A phenylalanine on a strand near the target's N terminus stands out at this site: the starting binder's first two helices and the loop between them all rest against it. The target is a DUF4157 domain-containing protein, and the design is an 81-residue minibinder.

Target: MRFKGFLLNIPSLWVDGMALFPFILSRRKTPSRYFLNHERIHLKQQLELGLVIFYVWYFVEYLIRLAQYRKHYLAYLHISFEKEAYTHERDLGYLRKRRFCAWWKYL

Starting binder: MSAEEFKAYLLYLNELDAGFIAAAKLGFDEDDIDEAIDDAYEEAEKAAEKVDDKDAKKTLKKVLKKRKKKIKKIVKKISSQ

Modelled complex:
Amino acid sequence: MRFKGFLLNIPSLWVDGMALFPFILSRRKTPSRYFLNHERIHLKQQLELGLVIFYVWYFVEYLIRLAQYRKHYLAYLHISFEKEAYTHERDLGYLRKRRFCAWWKYL
Amino acid sequence: MSAEEFKAYLLYLNELDAGFIAAAKLGFDEDDIDEAIDDAYEEAEKAAEKVDDKDAKKTLKKVLKKRKKKIKKIVKKISSQ
């Protein structure tokens, strides 16, 4: 994916950042390059699944992980989409080599 | 992939196109929006190649080609205003 996302600064955002293809929503005005790479991985996941299916799957997986770990942050970290994004966020070349639906490996 | 499953994917493309229109109306650069459109439709074309029904695959490729041209024209018109 060559597209890098359209950055929208929303200081009142309830999370540090989120991806809503084609936009990256950020609480911070100038997010770090690693933050942007993380959200770009989510843009690619959303492009593969669609926004509705992405967020329904995200939420269902969150509930499954919450039942497993009983802690919100651990549940979040074990969502397949987030495992992929965190694993590769410091690799700025990752999206050039990423395979279709690579998040599947992190289920 | 069945043709019915890919029909649902085409409805999803309407949501992506709305995002491109929103980006154009917000004043983002036309060349960057064209790149986003190319990336989105490239993924859709890859998915269409995996459709087993030969007639459905041909129809889906036609639809994607026409839709891609249409959304690029709409963005160009908005960006020129």
């Amino acid at each position: 994916m060559r597209f890098k996302g359209f950055l929208l600064n929303i200081p009142s955002l309830w999370v540090d950042g989120m991806a809503l293809f084609p936009f990256i929503l950020s609480r911070r005005k100038t997010p770090s390059r690693y933050f942007l790479n993380h959200e770009r991985i989510h843009l690619k996941q959303q492009l593969e699944l669609g926004l509705v299916i992405f967020y329904v799957w995200y939420f269902v997986e969150y509930l499954i992980r919450l039942a497993q770990y009983r802690k919100h942050y651990l549940a979040y970290l074990h969502i397949s989409f987030e495992k992929e994004a965190y694993t590769h966020e410091r690799d700025l070349g990752y999206l050039r080599k990423r395979r279709f639906c690579a998040w599947w490996k992190y289920l | 992939m069945s043709a019915e499953e890919f029909k649902a994917y085409l409805l999803y493309l309407n949501e992506l196109d709305a995002g491109f229109i929103a980006a154009a109306k917000l004043g983002f650069d036309e060349d960057d929006i064209d790149e986003a459109i190319d990336d989105a439709y490239e993924e859709a074309e890859k998915a269409a190649e995996k459709v087993d029904d030969k007639d459905a695959k041909k129809t889906l490729k036609k639809v994607l080609k026409k839709r891609k041209k249409k959304i690029k024209k709409i963005v160009k018109k908005i960006s020129s205003q």

Structures and binding changes alike are computed rather than measured, and reflect how a model judges each variant's interface. Each trial modifies the parent, the best design so far, and its replacements are kept only if predicted binding improves.

## Trial 1

Binder A8, on helix 1, has no steady target contact, while D32, on helix 2, touches target F6. Statement: A8→F with D32→E would impair recognition of the target. True?

Prediction: Not true; modelled recognition improves, and both are kept. E32 still touches target F6, binder F8 finds no steady partner, and binder D39 now packs against target F3. Neither replacement can be credited alone.

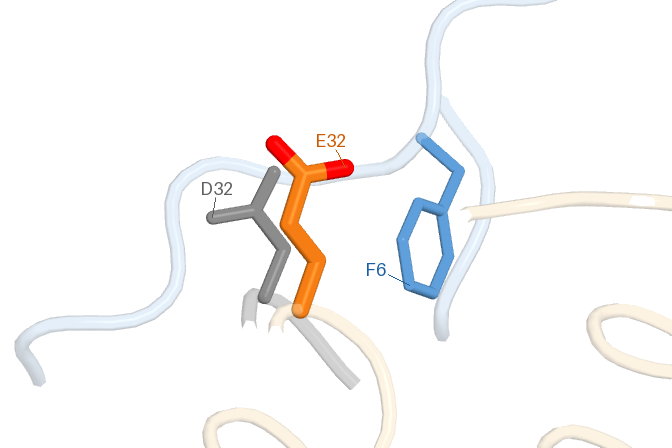
D32→E beside target F6, with the old side chain gray, the new one orange and the target blue. Dashes in these pictures mark polar contacts in a single prediction; some don't hold up in repeat predictions, and the text doesn't count them.

## Trial 2

On helix 2, binder E43 forms a salt bridge with target K44 and touches L47; binder K46 has no steady contact. Should I expect E43→T with K46→M to boost binding?

Prediction: Yes, a boost is predicted, and both carry forward. T43 hydrogen-bonds to target K44 and touches L47 and E48, while M46 reaches target F100. Removing a negative charge near E48 may help, as may the added hydrophobic contact.

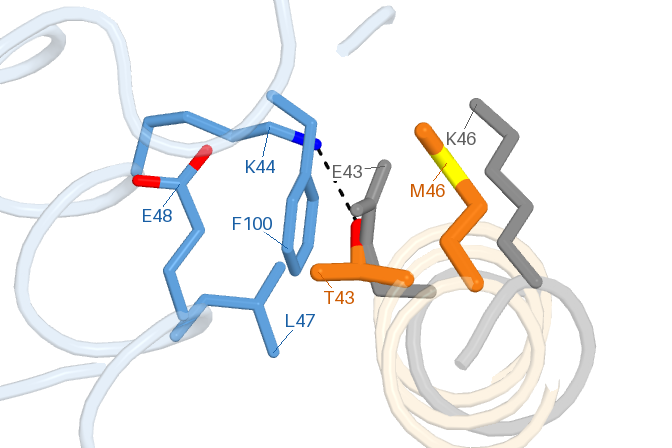
E43→T and K46→M with target K44, L47, E48 and F100.

## Trial 3

Binder F28, in the loop, nestles against target F6, L8 and F23; binder E32 also touches F6. Does the F28→D, E32→K variant bind less well than the parent?

Prediction: Yes, far less well in the model. Both new residues touch target F6, but position 28 loses L8 and F23. Aspartate probably suits this hydrophobic patch poorly, though the charge reversal at 32 may contribute.

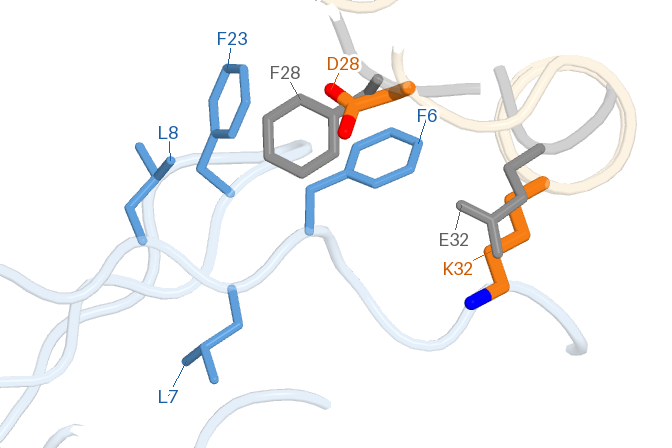
F28→D and E32→K with target F6, L7, L8 and F23.

## Trial 4

Binder F20, on helix 1, touches target F21 and P22. Binder D39, on helix 2, lies against target M1, R2 and F3, hydrogen-bonding to the R2 and F3 backbone. Statement: F20→W with D39→V would impair recognition. True?

Prediction: True, computed recognition is greatly impaired. W20 keeps the same partners, but V39 touches only target F3. Valine's side chain cannot hydrogen-bond, a plausible cause, although tryptophan's bulk may also matter.

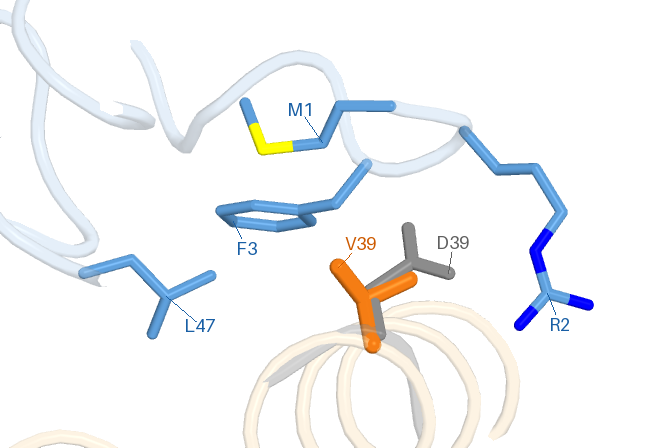
D39→V with target M1, R2, F3 and L47.

## Trial 5

Binder T43 hydrogen-bonds to target K44 and touches L47 and E48. Should I expect T43→K to boost binding?

Prediction: No, expect a steep decline. K43 touches target E48 and bonds to its backbone, but loses K44 and L47. A long, positive side chain probably fits poorly beside the target's own lysine.

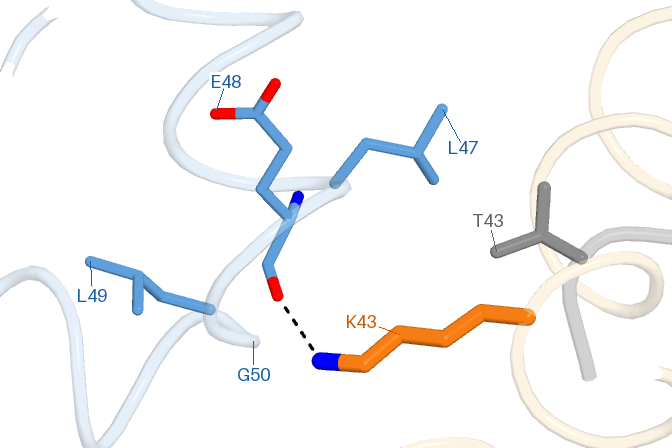
T43→K with target L47, E48, L49 and G50, the old binder overlaid on the new pose.

## Trial 6

Binder E35, on helix 2, grazes target R2, while binder D39 bonds to the backbone of R2 and F3. Does the E35→D, D39→K variant bind less well than the parent?

Prediction: Yes, much weaker binding is expected. D35 only brushes target M1, and K39 touches R2 and F3 without the hydrogen bonds. Lysine cannot accept bonds from backbone amides, which may explain much of the loss.

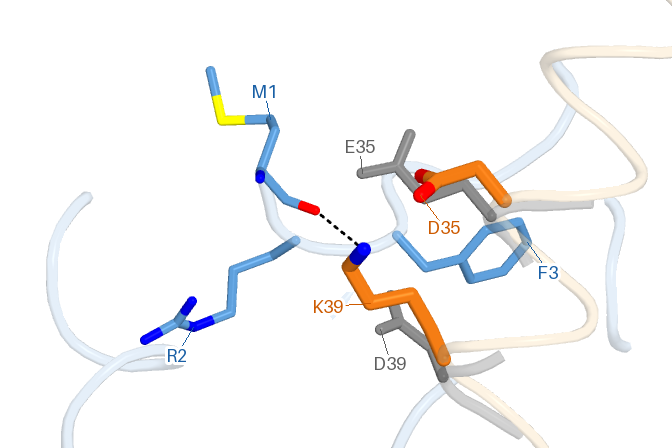
D39→K and E35→D with target M1, R2 and F3.

## Trial 7

On helix 2, binder E32 touches target F6, and binder A36 meets F3 and F6. Statement: E32→D with A36→P would impair recognition. True?

Prediction: True, predicted recognition suffers badly. P36 keeps its partners, but D32 hardly reaches F6, and binder D39 loses its packing against target M1 and R2. Proline may distort the helix, though its effect is not isolated.

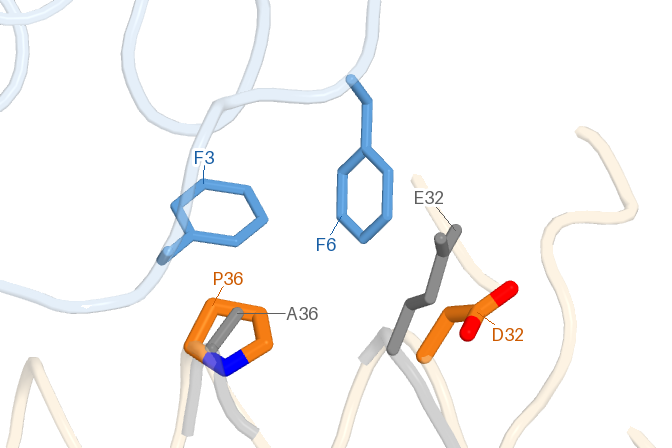
A36→P and E32→D with target F3 and F6.

## Trial 8

Binder E15, on helix 1, hydrogen-bonds to the backbone of target L51 and V52; binder A47, on helix 2, skims target F100. Should I expect E15→H with A47→W to boost binding?

Prediction: No, expect a large decline. W47 bonds to the backbone of target E48 and touches E48, F100 and C101, but H15 has no steady contact. Losing glutamate's bonds may outweigh those gains, or tryptophan may shift the binder.

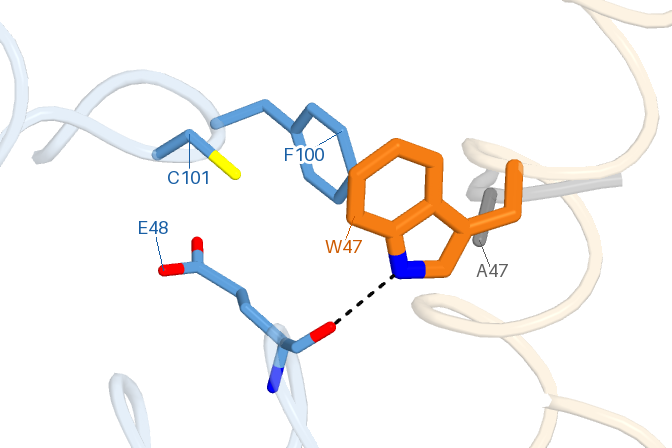
A47→W with target E48, F100 and C101.

## Trial 9

Besides bonding to the target backbone, binder E15 rests against target V52. Does the E15→L variant bind less well than the parent?

Prediction: Yes, computed binding is far weaker. The model cannot place this variant reliably, so there are no new contacts to interpret. As a lone replacement, it suggests that glutamate's hydrogen bonds matter, even beside hydrophobic target residues.

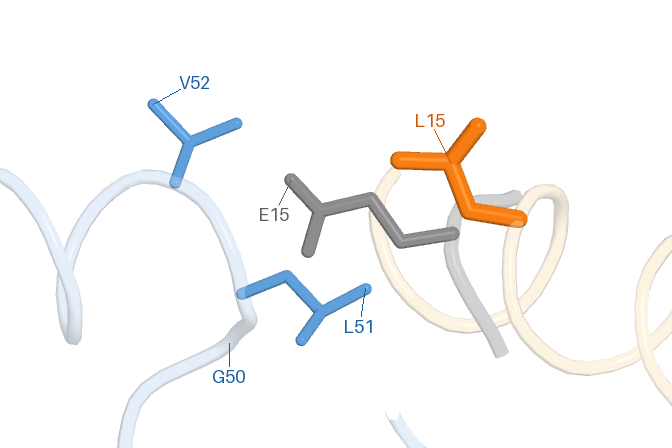
E15→L with target G50, L51 and V52.

## Trial 10

Binder Y12, on helix 1, hydrogen-bonds to the backbone of target L47 and lies against L49 and G50. Statement: Y12→I would impair recognition. True?

Prediction: True, modelled recognition is impaired. I12 still touches target L49 and G50, but the hydrogen bond disappears. Tyrosine's reach and hydroxyl probably supply what a shorter hydrocarbon cannot.

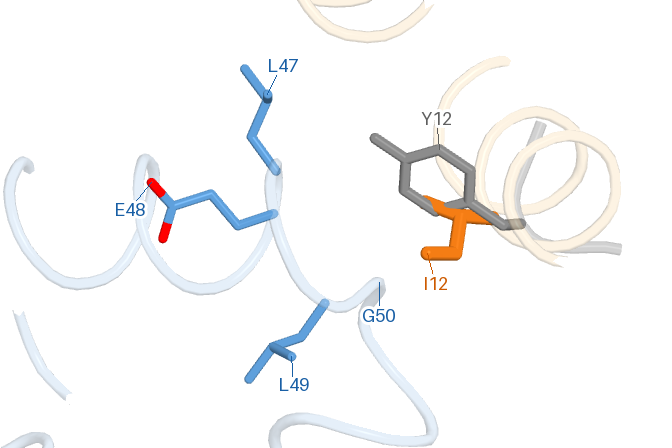
Y12→I with target L47, E48, L49 and G50.

## Trial 11

Binder G19, on helix 1, lightly brushes target P22 and F23, while binder F28 sits against F6, L8 and F23. Should I expect G19→S with F28→N to boost binding?

Prediction: No, expect a sharp drop. S19 presses against target P22, N28 keeps only target F6, and binder E15 loses its backbone bonds. Losing the aromatic ring probably hurts, and serine may also displace helix 1.

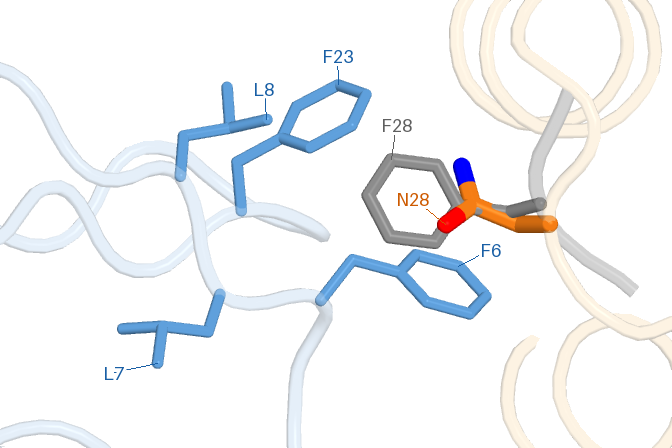
F28→N with target F6, L7, L8 and F23.

## Trial 12

Binder E15 bonds to the target backbone at L51 and V52, as binder D39 does at R2 and F3. Does the E15→D, D39→M variant bind less well than the parent?

Prediction: Yes, it is predicted to bind far less well. D15 scarcely reaches target V52; M39 touches target M1, F3, F21 and L47. Neither bonds to the backbone, probably because aspartate is too short and methionine is a poor acceptor.

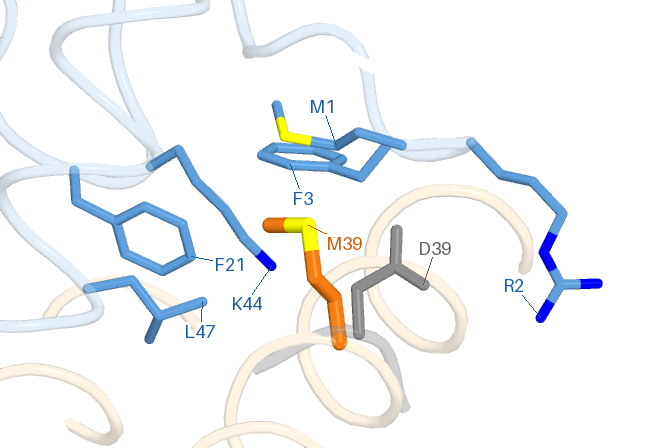
D39→M with target M1, R2, F3, F21, K44 and L47.

## Trial 13

On helix 1, binder L16 touches target F21 and L47, and binder G19 grazes P22 and F23. Statement: L16→K with G19→S would impair recognition. True?

Prediction: True, a severe impairment is predicted. K16 keeps leucine's partners and bonds to the backbone of target Q46, while S19 meets target P22. However, binder Y12 and E15 lose their bonds to target L47 and V52, respectively. Charge among hydrophobic neighbours or crowding by serine could be responsible.

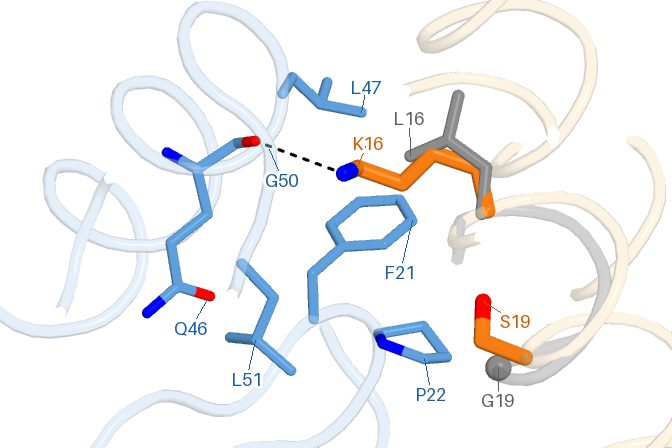
L16→K and G19→S with target F21, P22, Q46, L47, G50 and L51.

## Trial 14

Binder F28 contacts target F6, L8 and F23; binder T43 bonds to target K44 and touches L47 and E48. Should I expect F28→M with T43→E to boost binding?

Prediction: No, expect a major decline. M28 reaches only target F6. E43 regains the salt bridge with target K44 but sits near negatively charged E48. Lost packing and charge repulsion may both contribute.

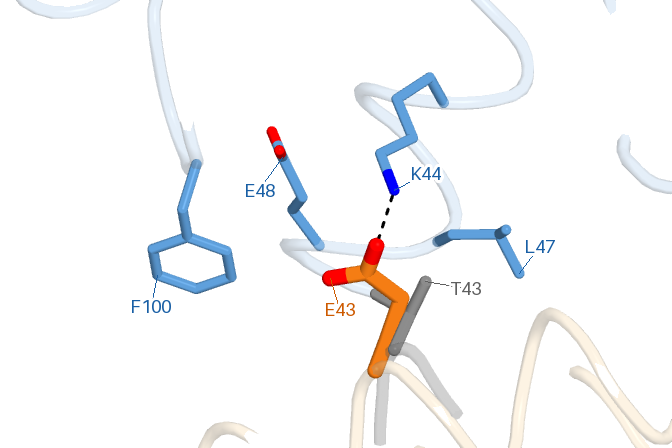
T43→E with target K44, L47, E48 and F100.

## Trial 15

On helix 2, binder I33 touches target F6, and binder T43 engages K44, L47 and E48. Does the I33→F, T43→F variant bind less well than the parent?

Prediction: Yes, modelled binding is much weaker. F33 still touches target F6, while F43 meets target E48 and F100 but loses K44 and L47. The ring at 43 may be too bulky and cannot replace threonine's hydrogen bond, though F33 may share the blame.

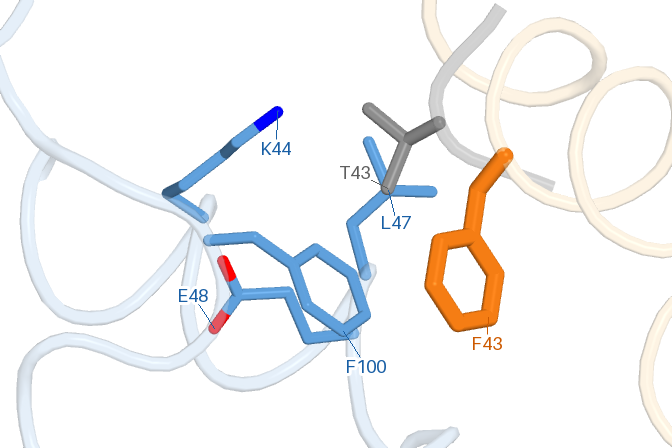
T43→F with target K44, L47, E48 and F100.

## Trial 16

Binder F20 rests against target F21 and P22. Statement: F20→L would impair recognition. True?

Prediction: Not true; predicted recognition improves, and the replacement is kept. L20 touches only target F21, and some contacts elsewhere disappear, including binder E15's bond to target V52. The contacts do not explain the gain.

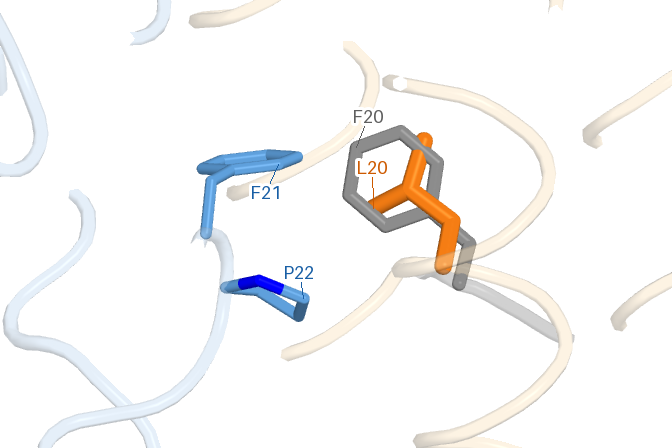
F20→L with target F21 and P22.

## What this target wants

The best design comes from trial 16 and carries A8→F, F20→L, D32→E, E43→T and K46→M. It is predicted to bind far better than the start, with a confidently modelled interface.

Final binder: MSAEEFKFYLLYLNELDAGLIAAAKLGFDEDEIDEAIDDAYETAEMAAEKVDDKDAKKTLKKVLKKRKKKIKKIVKKISSQ

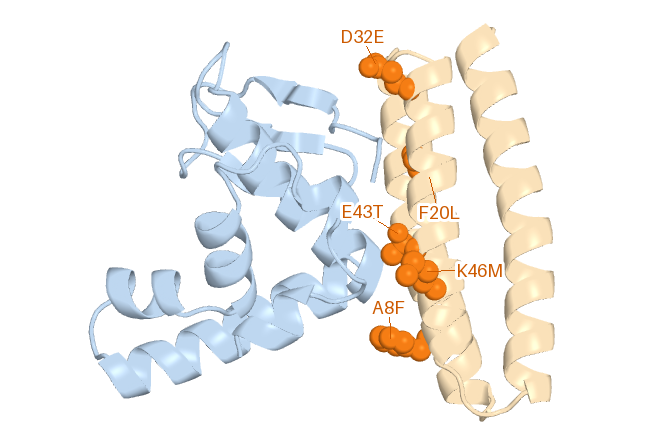
The final complex, with the target pale blue, the binder pale orange and side chains that differ from the start as orange spheres.

The predictions favor binder side chains that hydrogen-bond to the target backbone: Y12 to target L47, E15 to L51, and D39 to R2 and F3. At binder position 43 they favor small, neutral, polar threonine, next to the opposite charges of target K44 and E48.

Around these, they favor hydrophobic packing: binder F28 against target F6, L8 and F23, binder L16 and L20 against target F21, and binder M46 against target F100. In the final design, binder F8 also touches target I53. Single replacements support the choices at binder positions 12, 15, 20 and 43; the others rest on paired changes.

The predictions argue against giving up tyrosine at 12, glutamate at 15, aspartate at 39 or the ring at 28, and against charge or bulk at 43. More tentatively, they disfavor lysine at 16, serine at 19 and proline at 36.